# Side-chain preferences of an antibody Fv against bacterial S-adenosylmethionine decarboxylase

The target, a bacterial S-adenosylmethionine decarboxylase, has the sequence: MPYKRIVIDGVRHYGKHVILTASGCNAALLEKVKIADFCRDMVKRIDMVAFGEPFVERFGDGDEVGISAVQLIQTSAITIHTNDEARDMYLDVFSCKDFEADAVVQAVKDWFAPAGIESQTLLRK

The starting antibody Fv has the sequence: VH: EVQLVESGGGLVQPGGSLRLSCAASGFQFRSYYMNWVRQAPGKGLEWVGEIRSKSKSYTTHYAESVKGRFTISRDDSKNSLYLQMNSLKTEDTAVYYCARQFRLKINNDPPIYYIDPWGQGTTVTVSS VL: DIVMTQTPLSLSVTPGQPASISCKSSQSLLLSDGYSYVNWVLQKPGQSPQRLIYEVSYRASGVPDRFSGSGSGTDFTLKISRVEAEDVGVYYCMQGIGPPTFGQGTKLEIK

Computed backbone of the complex, before any changes:
């Protein structure tokens, strides 16, 4: 199908989905402005076009306090959920246009200096 | 600024014991795995061992050359890493570096460990 | 354990001239993402080691662009396009798959 533009080993896929957990992030993770700027930078690093501004808000009580963010991109999305106490970041980058998973890893390292990263890449048919 | 400061080095006779300390600052110490790396006089770098974070039950791993003689521990409340060295040999003479470990797990591949930054080192001399 | 073998072990270079250091691993360091994960560490005289290059080719903060890394799989190279007096020291390659292991070191001197 024409809309399935990602071809790997002769197989067409609709999208590429990077699922990333970063642990032990620095204090930038606690700032809505830093999360918003990270979204804007991520869009550039993966060679995408943003659809509007990043939506970034604080949620939760007690040990669940954190930040959630959504950045729409044409025709896909970046989502982020964080936890303040643990300094953990949960990042999803889903796009119907191909991109380098390593670009996502490097951006997270540059912005949040985590103690560790776990990353998984899925192809969506 | 990330800092790692080792202390506790000195002169000790073969068969003796010594305890090294490393004070960490400028990062969330409790989240990181930590390493000891040593360098004998005029020689290259040799990994000594690691201790993992609380989430990994503080599991330790050692180089074969020190296994059974050295013990790595940490106190997250004091941002401190320790190396207890027992049954010391002349071959253990070295500068001992405390070092921070970053880990990366990609898909089902084995984990990858990077070591950065390094402390300034503390010197252990084992001689008669 | 993965053995890292450096060549040459010693290098004497006239200031302004290029330098090249080779590092070979005893097994492939290529992972499922298509990348290899090799670091270069510099130990200047009287100092502790410091990270120079990570993930084959990425320069650490503050490292001049005259330093470049390349390679994949088992063969890796560090290049200095124009050696300066401050570049003196011992260069180590390092792998982090399983227990970390280091090359033997390459001592860089100015002649």
């Amino acid at each position: 199908m024409p809309y399935k533009r990602i071809v790997i080993d002769g197989v067409r896929h609709y999208g590429k989905h990077v699922i990333l957990t970063a642990s032990g992030c620095n204090a930038a993770l606690l700032e809505k402005v830093k999360i918003a700027d990270f979204c804007r930078d991520m869009v550039k690093r993966i060679d995408m076009v943003a659809f509007g501004e990043p939506f970034v808000e604080r949620f939760g009580d007690g040990d669940e306090v954190g930040i959630s963010a959504v950045q729409l991109i044409q025709t896909s999305a970046i989502t982020i959920h964080t936890n303040d106490e643990a300094r953990d970041m949960y990042l999803d980058v889903f796009s119907c246009k191909d991109f380098e998973a390593d670009a996502v890893v490097q951006a997270v390292k540059d912005w949040f200096a985590p103690a560790g990263i776990e990353s998984q890449t899925l192809l969506r048919k | 600024e990330v800092q790692l400061v080792e202390s506790g080095g000195g002169l000790v006779q073969p068969g003796g014991s010594l305890r090294l300390s490393c004070a960490a600052s400028g990062f969330q110490f409790r989240s990181y795995y930590m390493n000891w790396v040593r360098q004998a006089p005029g020689k290259g770098l040799e990994w000594v061992g690691e201790i993992r974070s609380k989430s990994k039950s503080y599991t330790t791993h050692y180089a074969e050359s020190v296994k059974g003689r050295f013990t790595i521990s940490r106190d997250d409340s004091k941002n401190s890493l320790y190396l207890q060295m027992n049954s010391l040999k002349t071959e253990d003479t070295a500068v001992y570096y405390c070092a921070r470990q970053f880990r990366l797990k990609i898909n089902n591949d084995p984990p990858i460990y990077y070591i950065d930054p390094w402390g300034q080192g503390t010197t252990v001399t084992v001689s008669s | 354990d993965i053995v890292m073998t450096q060549t040459p072990l010693s290098l004497s270079v006239t200031p302004g001239q290029p330098a090249s250091i080779s590092c070979k691993s005893s097994q492939s360091l290529l992972l499922s993402d298509g990348y290899s994960y090799v670091n270069w560490v510099l130990q200047k005289p009287g100092q502790s080691p410091q990270r120079l290059i990570y993930e084959v080719s990425y320069r650490a903060s503050g490292v001049p662009d005259r330093f470049s890394g390349s390679g994949s799989g088992t063969d890796f190279t560090l290049k200095i396009s124009r050696v300066e007096a401050e570049d003196v020291g011992v260069y180590y390659c390092m792998q982090g798959i399983g227990p970390p292991t280091f090359g033997q070191g390459t001592k860089l001197e100015i002649k």

Residues are numbered sequentially along each chain, not by an antibody convention. The site comprises a target strand from Ala115 to Thr121, the loop preceding it, and a helix bearing Asp102, Gln106 and Lys109. Heavy-chain CDR-H3 pairs with the strand through backbone hydrogen bonds, CDR-H1 lies by the loop, and the light chain faces the helix.

All structures and binding effects here are computed rather than measured, and may be mistaken. Each step makes one substitution in the template, meaning the best design so far.

## CDR-H1 and the target loops

The first step, heavy-chain p.Tyr32Phe, alters a residue that rests on target Ala115 and hydrogen-bonds to the backbone of Ala113. In the prediction, it seems to hurt binding greatly, and the template stands. The variant cannot be placed reliably on the target, so its contacts are unknown. The hydroxyl may help to anchor this particular design.

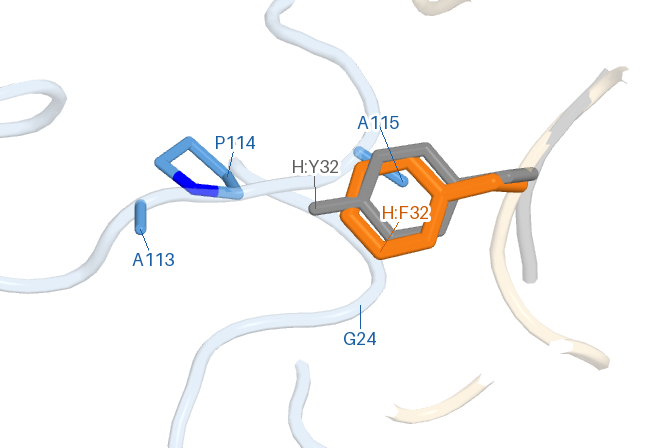
Heavy-chain p.Tyr32Phe is overlaid on the template's pose near target Ala113, Pro114 and Ala115, with the old side chain gray, the new one orange and target residues blue. Here and below, any dashes link polar atoms that lie close in one sampled model; the text goes by what most predictions agree on, which may be fewer bonds.

Heavy-chain p.Arg30Tyr replaces an arginine that only grazes target Glu85. Against the template, it is predicted to lose on binding by a wide margin and is set aside. Again the bound arrangement is uncertain. So marginal a contact hardly explains the loss, although a flexible cation may suit the acidic neighbour better than an aromatic ring does.

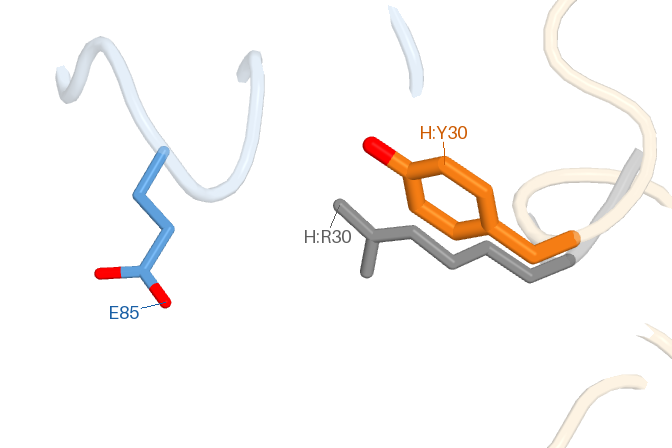
Heavy-chain p.Arg30Tyr is overlaid on the template's pose beside target Glu85.

## The strand edge and the adjacent helix

In CDR-H3, heavy-chain p.Arg103Trp changes a residue whose backbone pairs with target Ala115 and Ile117. Compared with the template, the variant ranks higher for predicted binding and takes its place. The pairing persists, and the indole now lies across target Gly116, Ile117 and Glu118. Glycine leaves the strand surface exposed, which probably suits a broad, flat ring.

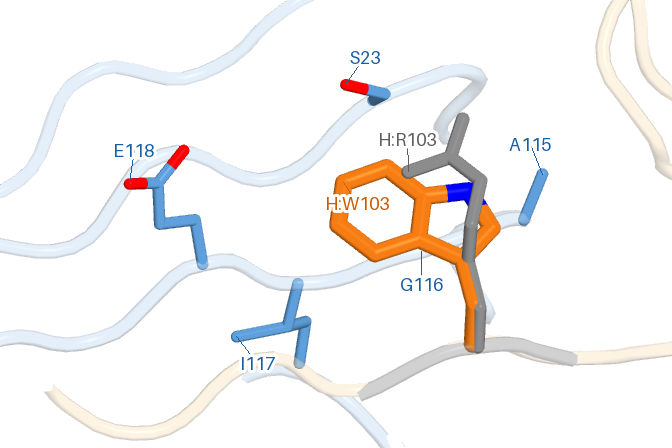
Heavy-chain p.Arg103Trp is shown with target Ser23 and Ala115 to Glu118.

In CDR-L1, light-chain p.Tyr35Lys replaces a tyrosine that, in this template, hydrogen-bonds to target Glu100 and leans on Asp102. Modelled binding improves, and the lysine is carried forward. It forms a salt bridge with Asp102, while light-chain Glu55 no longer sits close to that like charge. Better charge pairing plausibly outweighs the hydrogen bonds lost, including those from light-chain Glu55 to target Gln106 and light-chain Tyr58 to target Asp102.

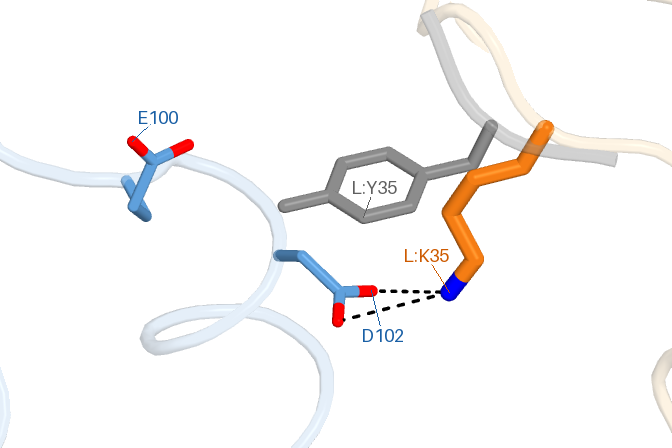
Light-chain p.Tyr35Lys is shown with target Glu100 and Asp102.

Light-chain p.Lys35Thr puts a short, neutral residue in place of the lysine paired with target Asp102. The substitution seems to hurt predicted binding, so lysine stays. Threonine makes no lasting target contact. The hydrogen bonds of light-chain Glu55 and Tyr58 return, but so does the close approach of Glu55 to target Asp102, supporting the inference that positive charge is valuable here.

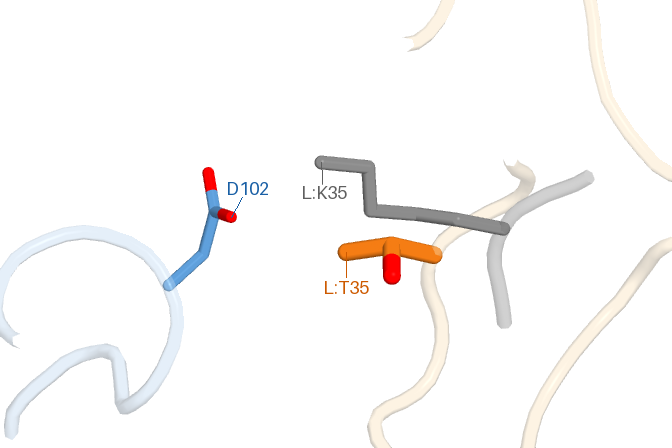
Light-chain p.Lys35Thr is shown with target Asp102.

Heavy-chain p.Trp103Glu exchanges the ring covering target Gly116 to Glu118 for an acidic side chain. It is expected to lose to the template on binding, and tryptophan is retained. Backbone pairing survives, but the side-chain packing disappears. That loss is the likely cause, perhaps compounded by placing a carboxylate near target Glu118.

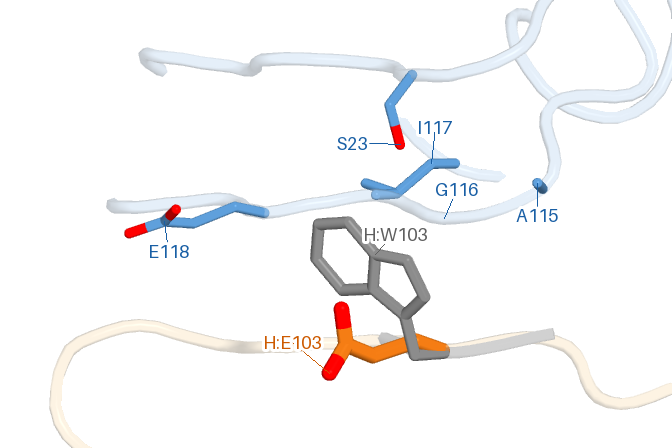
Heavy-chain p.Trp103Glu is shown with target Ser23 and Ala115 to Glu118.

## CDR-H3 around target Ile117

Heavy-chain p.Leu104Gly removes a side chain that nestles against target Ile117. The variant ranks far below the template for computed binding and is dropped. Glycine scarcely reaches Ile117, and heavy-chain Trp103 also loses its packing there, although heavy-chain Lys56 gains a salt bridge to target Glu118. Reduced hydrophobic burial and a more flexible loop may both contribute.

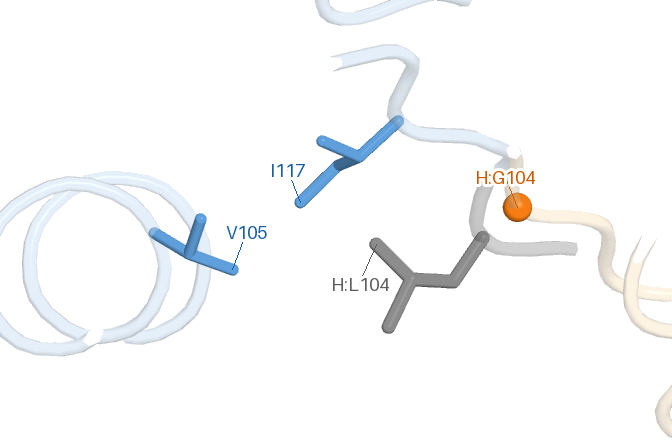
Heavy-chain p.Leu104Gly is shown with target Val105 and Ile117.

Heavy-chain p.Lys105Tyr concerns a residue that lies against target Glu118 and pairs through its backbone with Ile117 and Ser119. Predicted binding holds about level, leaving the template unchanged. Tyrosine preserves these contacts, while heavy-chain Lys56 bridges to target Glu118 and heavy-chain Trp103 extends its packing to target Ser23 and Ala115. These additions bring no evident gain, and the position probably contributes mainly through its backbone.

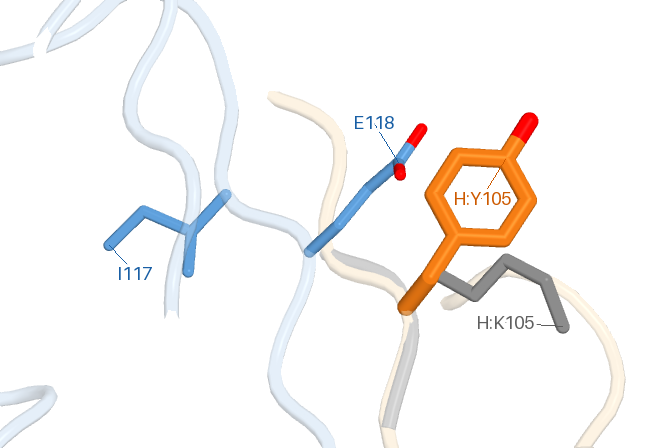
Heavy-chain p.Lys105Tyr is shown with target Ile117 and Glu118.

Heavy-chain p.Leu104Trp enlarges the side chain that meets target Ile117. As modelled, it seems to hurt binding, and leucine is kept. Tryptophan touches target Val105 as well as Ile117 and hydrogen-bonds to Ser119. However, light-chain Glu55 loses its salt bridge to target Lys109, and both it and light-chain Asp33 lie near acidic target Asp102. The added bulk may disturb how the light chain sits on the helix.

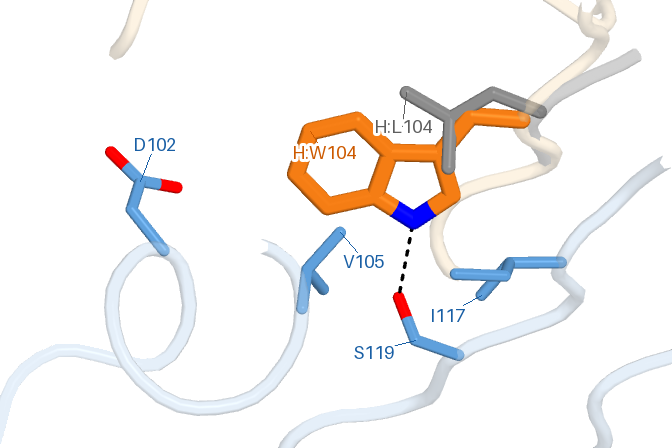
Heavy-chain p.Leu104Trp is shown with target Asp102, Val105, Ile117 and Ser119.

## CDR-H1 beside target Glu85 and Ala115

Heavy-chain p.Arg30Lys replaces an arginine that now hydrogen-bonds to the backbone of target Glu85. The prediction is an approximate tie with the template, which keeps arginine. Lysine only brushes Glu85, so the bond appears dispensable. Charge or flexibility may matter more, given the tyrosine result, though that comes from a different template.

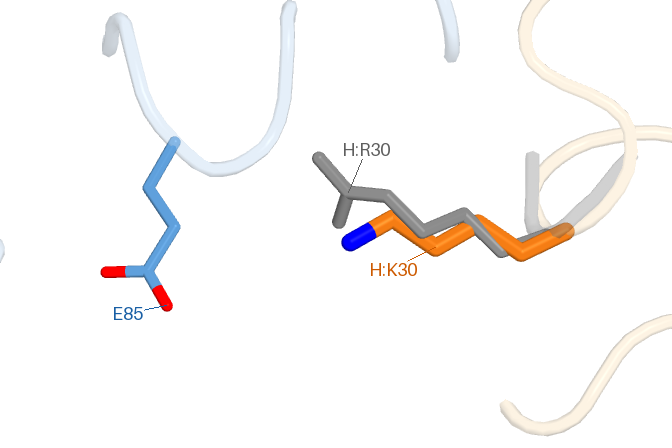
Heavy-chain p.Arg30Lys is shown with target Glu85.

Heavy-chain p.Tyr32Phe recurs in a template where the tyrosine contacts target Ala115 without bonding to Ala113. Computed binding improves, and the variant becomes the template. Phenylalanine meets both target Pro114 and Ala115. Light-chain Glu55 and Tyr58 regain their hydrogen bonds to the helix, although Glu55 again approaches target Asp102. A hydroxyl with no target partner is plausibly a burden on this nonpolar patch, which would explain why the same substitution fares so differently in the first step.

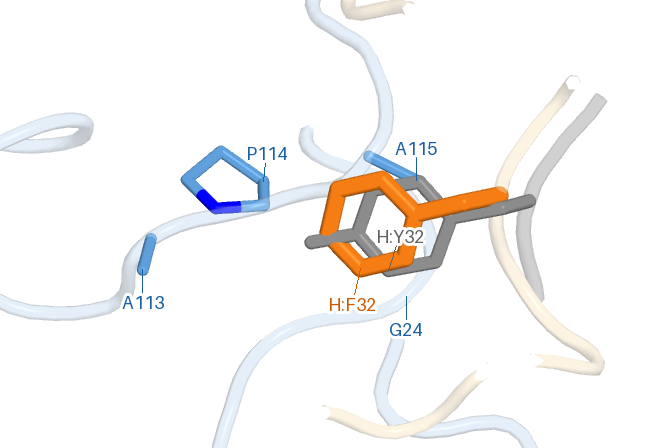
Heavy-chain p.Tyr32Phe is shown with target Gly24, Ala113, Pro114 and Ala115.

## Positions around the paired strands

In CDR-H3, heavy-chain p.Ile106Asn changes a residue in only glancing contact with target Ser119. The variant ranks below the template for predicted binding and is not retained. Asparagine skims target Val105 and Ser119, and light-chain Tyr58 loses its packing against target Asp102. The local contacts explain little, but β-branched isoleucine may better support an extended backbone.

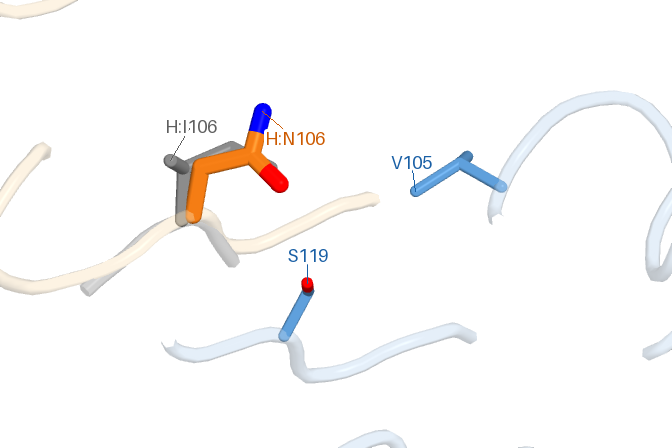
Heavy-chain p.Ile106Asn is shown with target Val105 and Ser119.

In CDR-L3, light-chain p.Pro100Ile alters a residue with no persistent target contact. It seems to help modelled binding and enters the template. Isoleucine does not engage the target either, so contacts cannot account for the gain. An indirect effect on loop shape is possible.

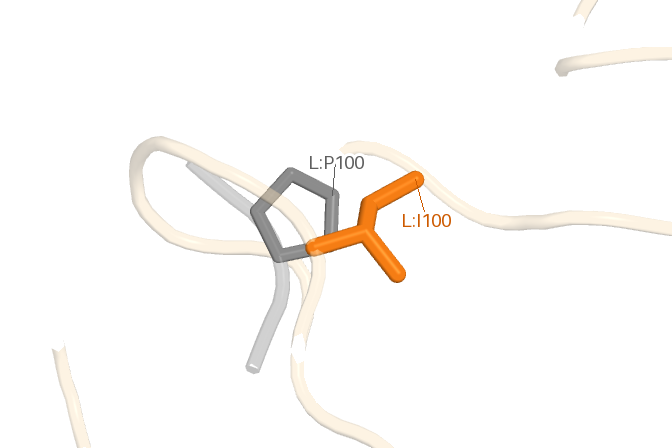
Light-chain p.Pro100Ile is shown with no target residue near enough to draw.

In CDR-H1, heavy-chain p.Phe32Ile replaces the ring lying on target Pro114 and Ala115 with a branched aliphatic group. It is predicted to lose heavily to the template, and phenylalanine remains. Isoleucine keeps only the Ala115 contact, heavy-chain Phe102 loses its packing against both target residues, and light-chain Glu55 loses its bond to target Gln106. Packing gained elsewhere does not appear to compensate. A ring at heavy-chain position 32 probably both covers the patch and helps to seat Phe102.

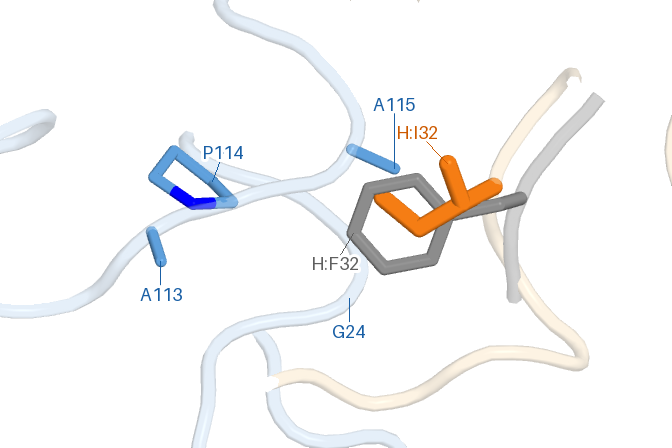
Heavy-chain p.Phe32Ile is shown with target Gly24, Ala113, Pro114 and Ala115.

## The interface as a whole

The best design overall combines heavy-chain p.Tyr32Phe and p.Arg103Trp with light-chain p.Tyr35Lys and p.Pro100Ile. It ranks far above the starting Fv for predicted binding, and its interface is modelled with confidence.

Its sequence is: VH: EVQLVESGGGLVQPGGSLRLSCAASGFQFRSFYMNWVRQAPGKGLEWVGEIRSKSKSYTTHYAESVKGRFTISRDDSKNSLYLQMNSLKTEDTAVYYCARQFWLKINNDPPIYYIDPWGQGTTVTVSS VL: DIVMTQTPLSLSVTPGQPASISCKSSQSLLLSDGKSYVNWVLQKPGQSPQRLIYEVSYRASGVPDRFSGSGSGTDFTLKISRVEAEDVGVYYCMQGIGPITFGQGTKLEIK

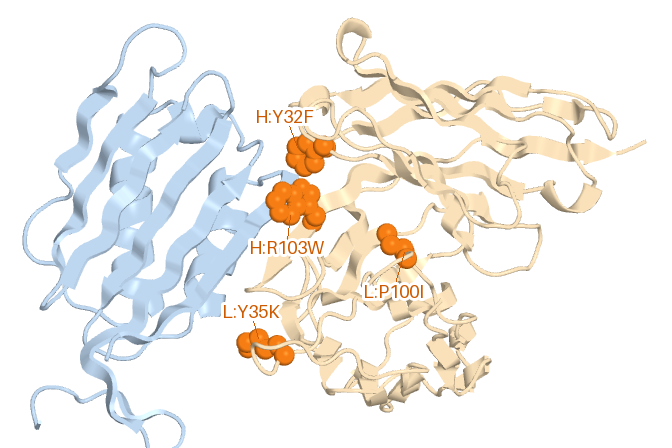
The whole final complex is shown with the target pale blue, the Fv pale orange and the side chains that differ from the start as orange spheres.

The predictions favor a binder whose heavy-chain residues 103, 105 and 107 pair through their backbones with the target strand, with heavy-chain Phe102 lying between strand and helix. In the heavy chain, they prefer tryptophan at 103, a medium-sized hydrophobic residue such as leucine at 104, and isoleucine over asparagine at 106. Position 32 calls for an aromatic ring, with phenylalanine preferred where a hydroxyl finds no target partner. Position 105 accepts lysine or tyrosine, and position 30 arginine or lysine.

In the light chain, the predictions favor a positive charge at 35 opposite target Asp102, with Glu55 and Tyr58 engaging the same helix, and isoleucine over proline at 100 for reasons that remain unclear. They argue against threonine at light-chain 35 and, in the heavy chain, against glutamate at 103, glycine or tryptophan at 104, isoleucine at 32 and, at least in the starting design, tyrosine at 30.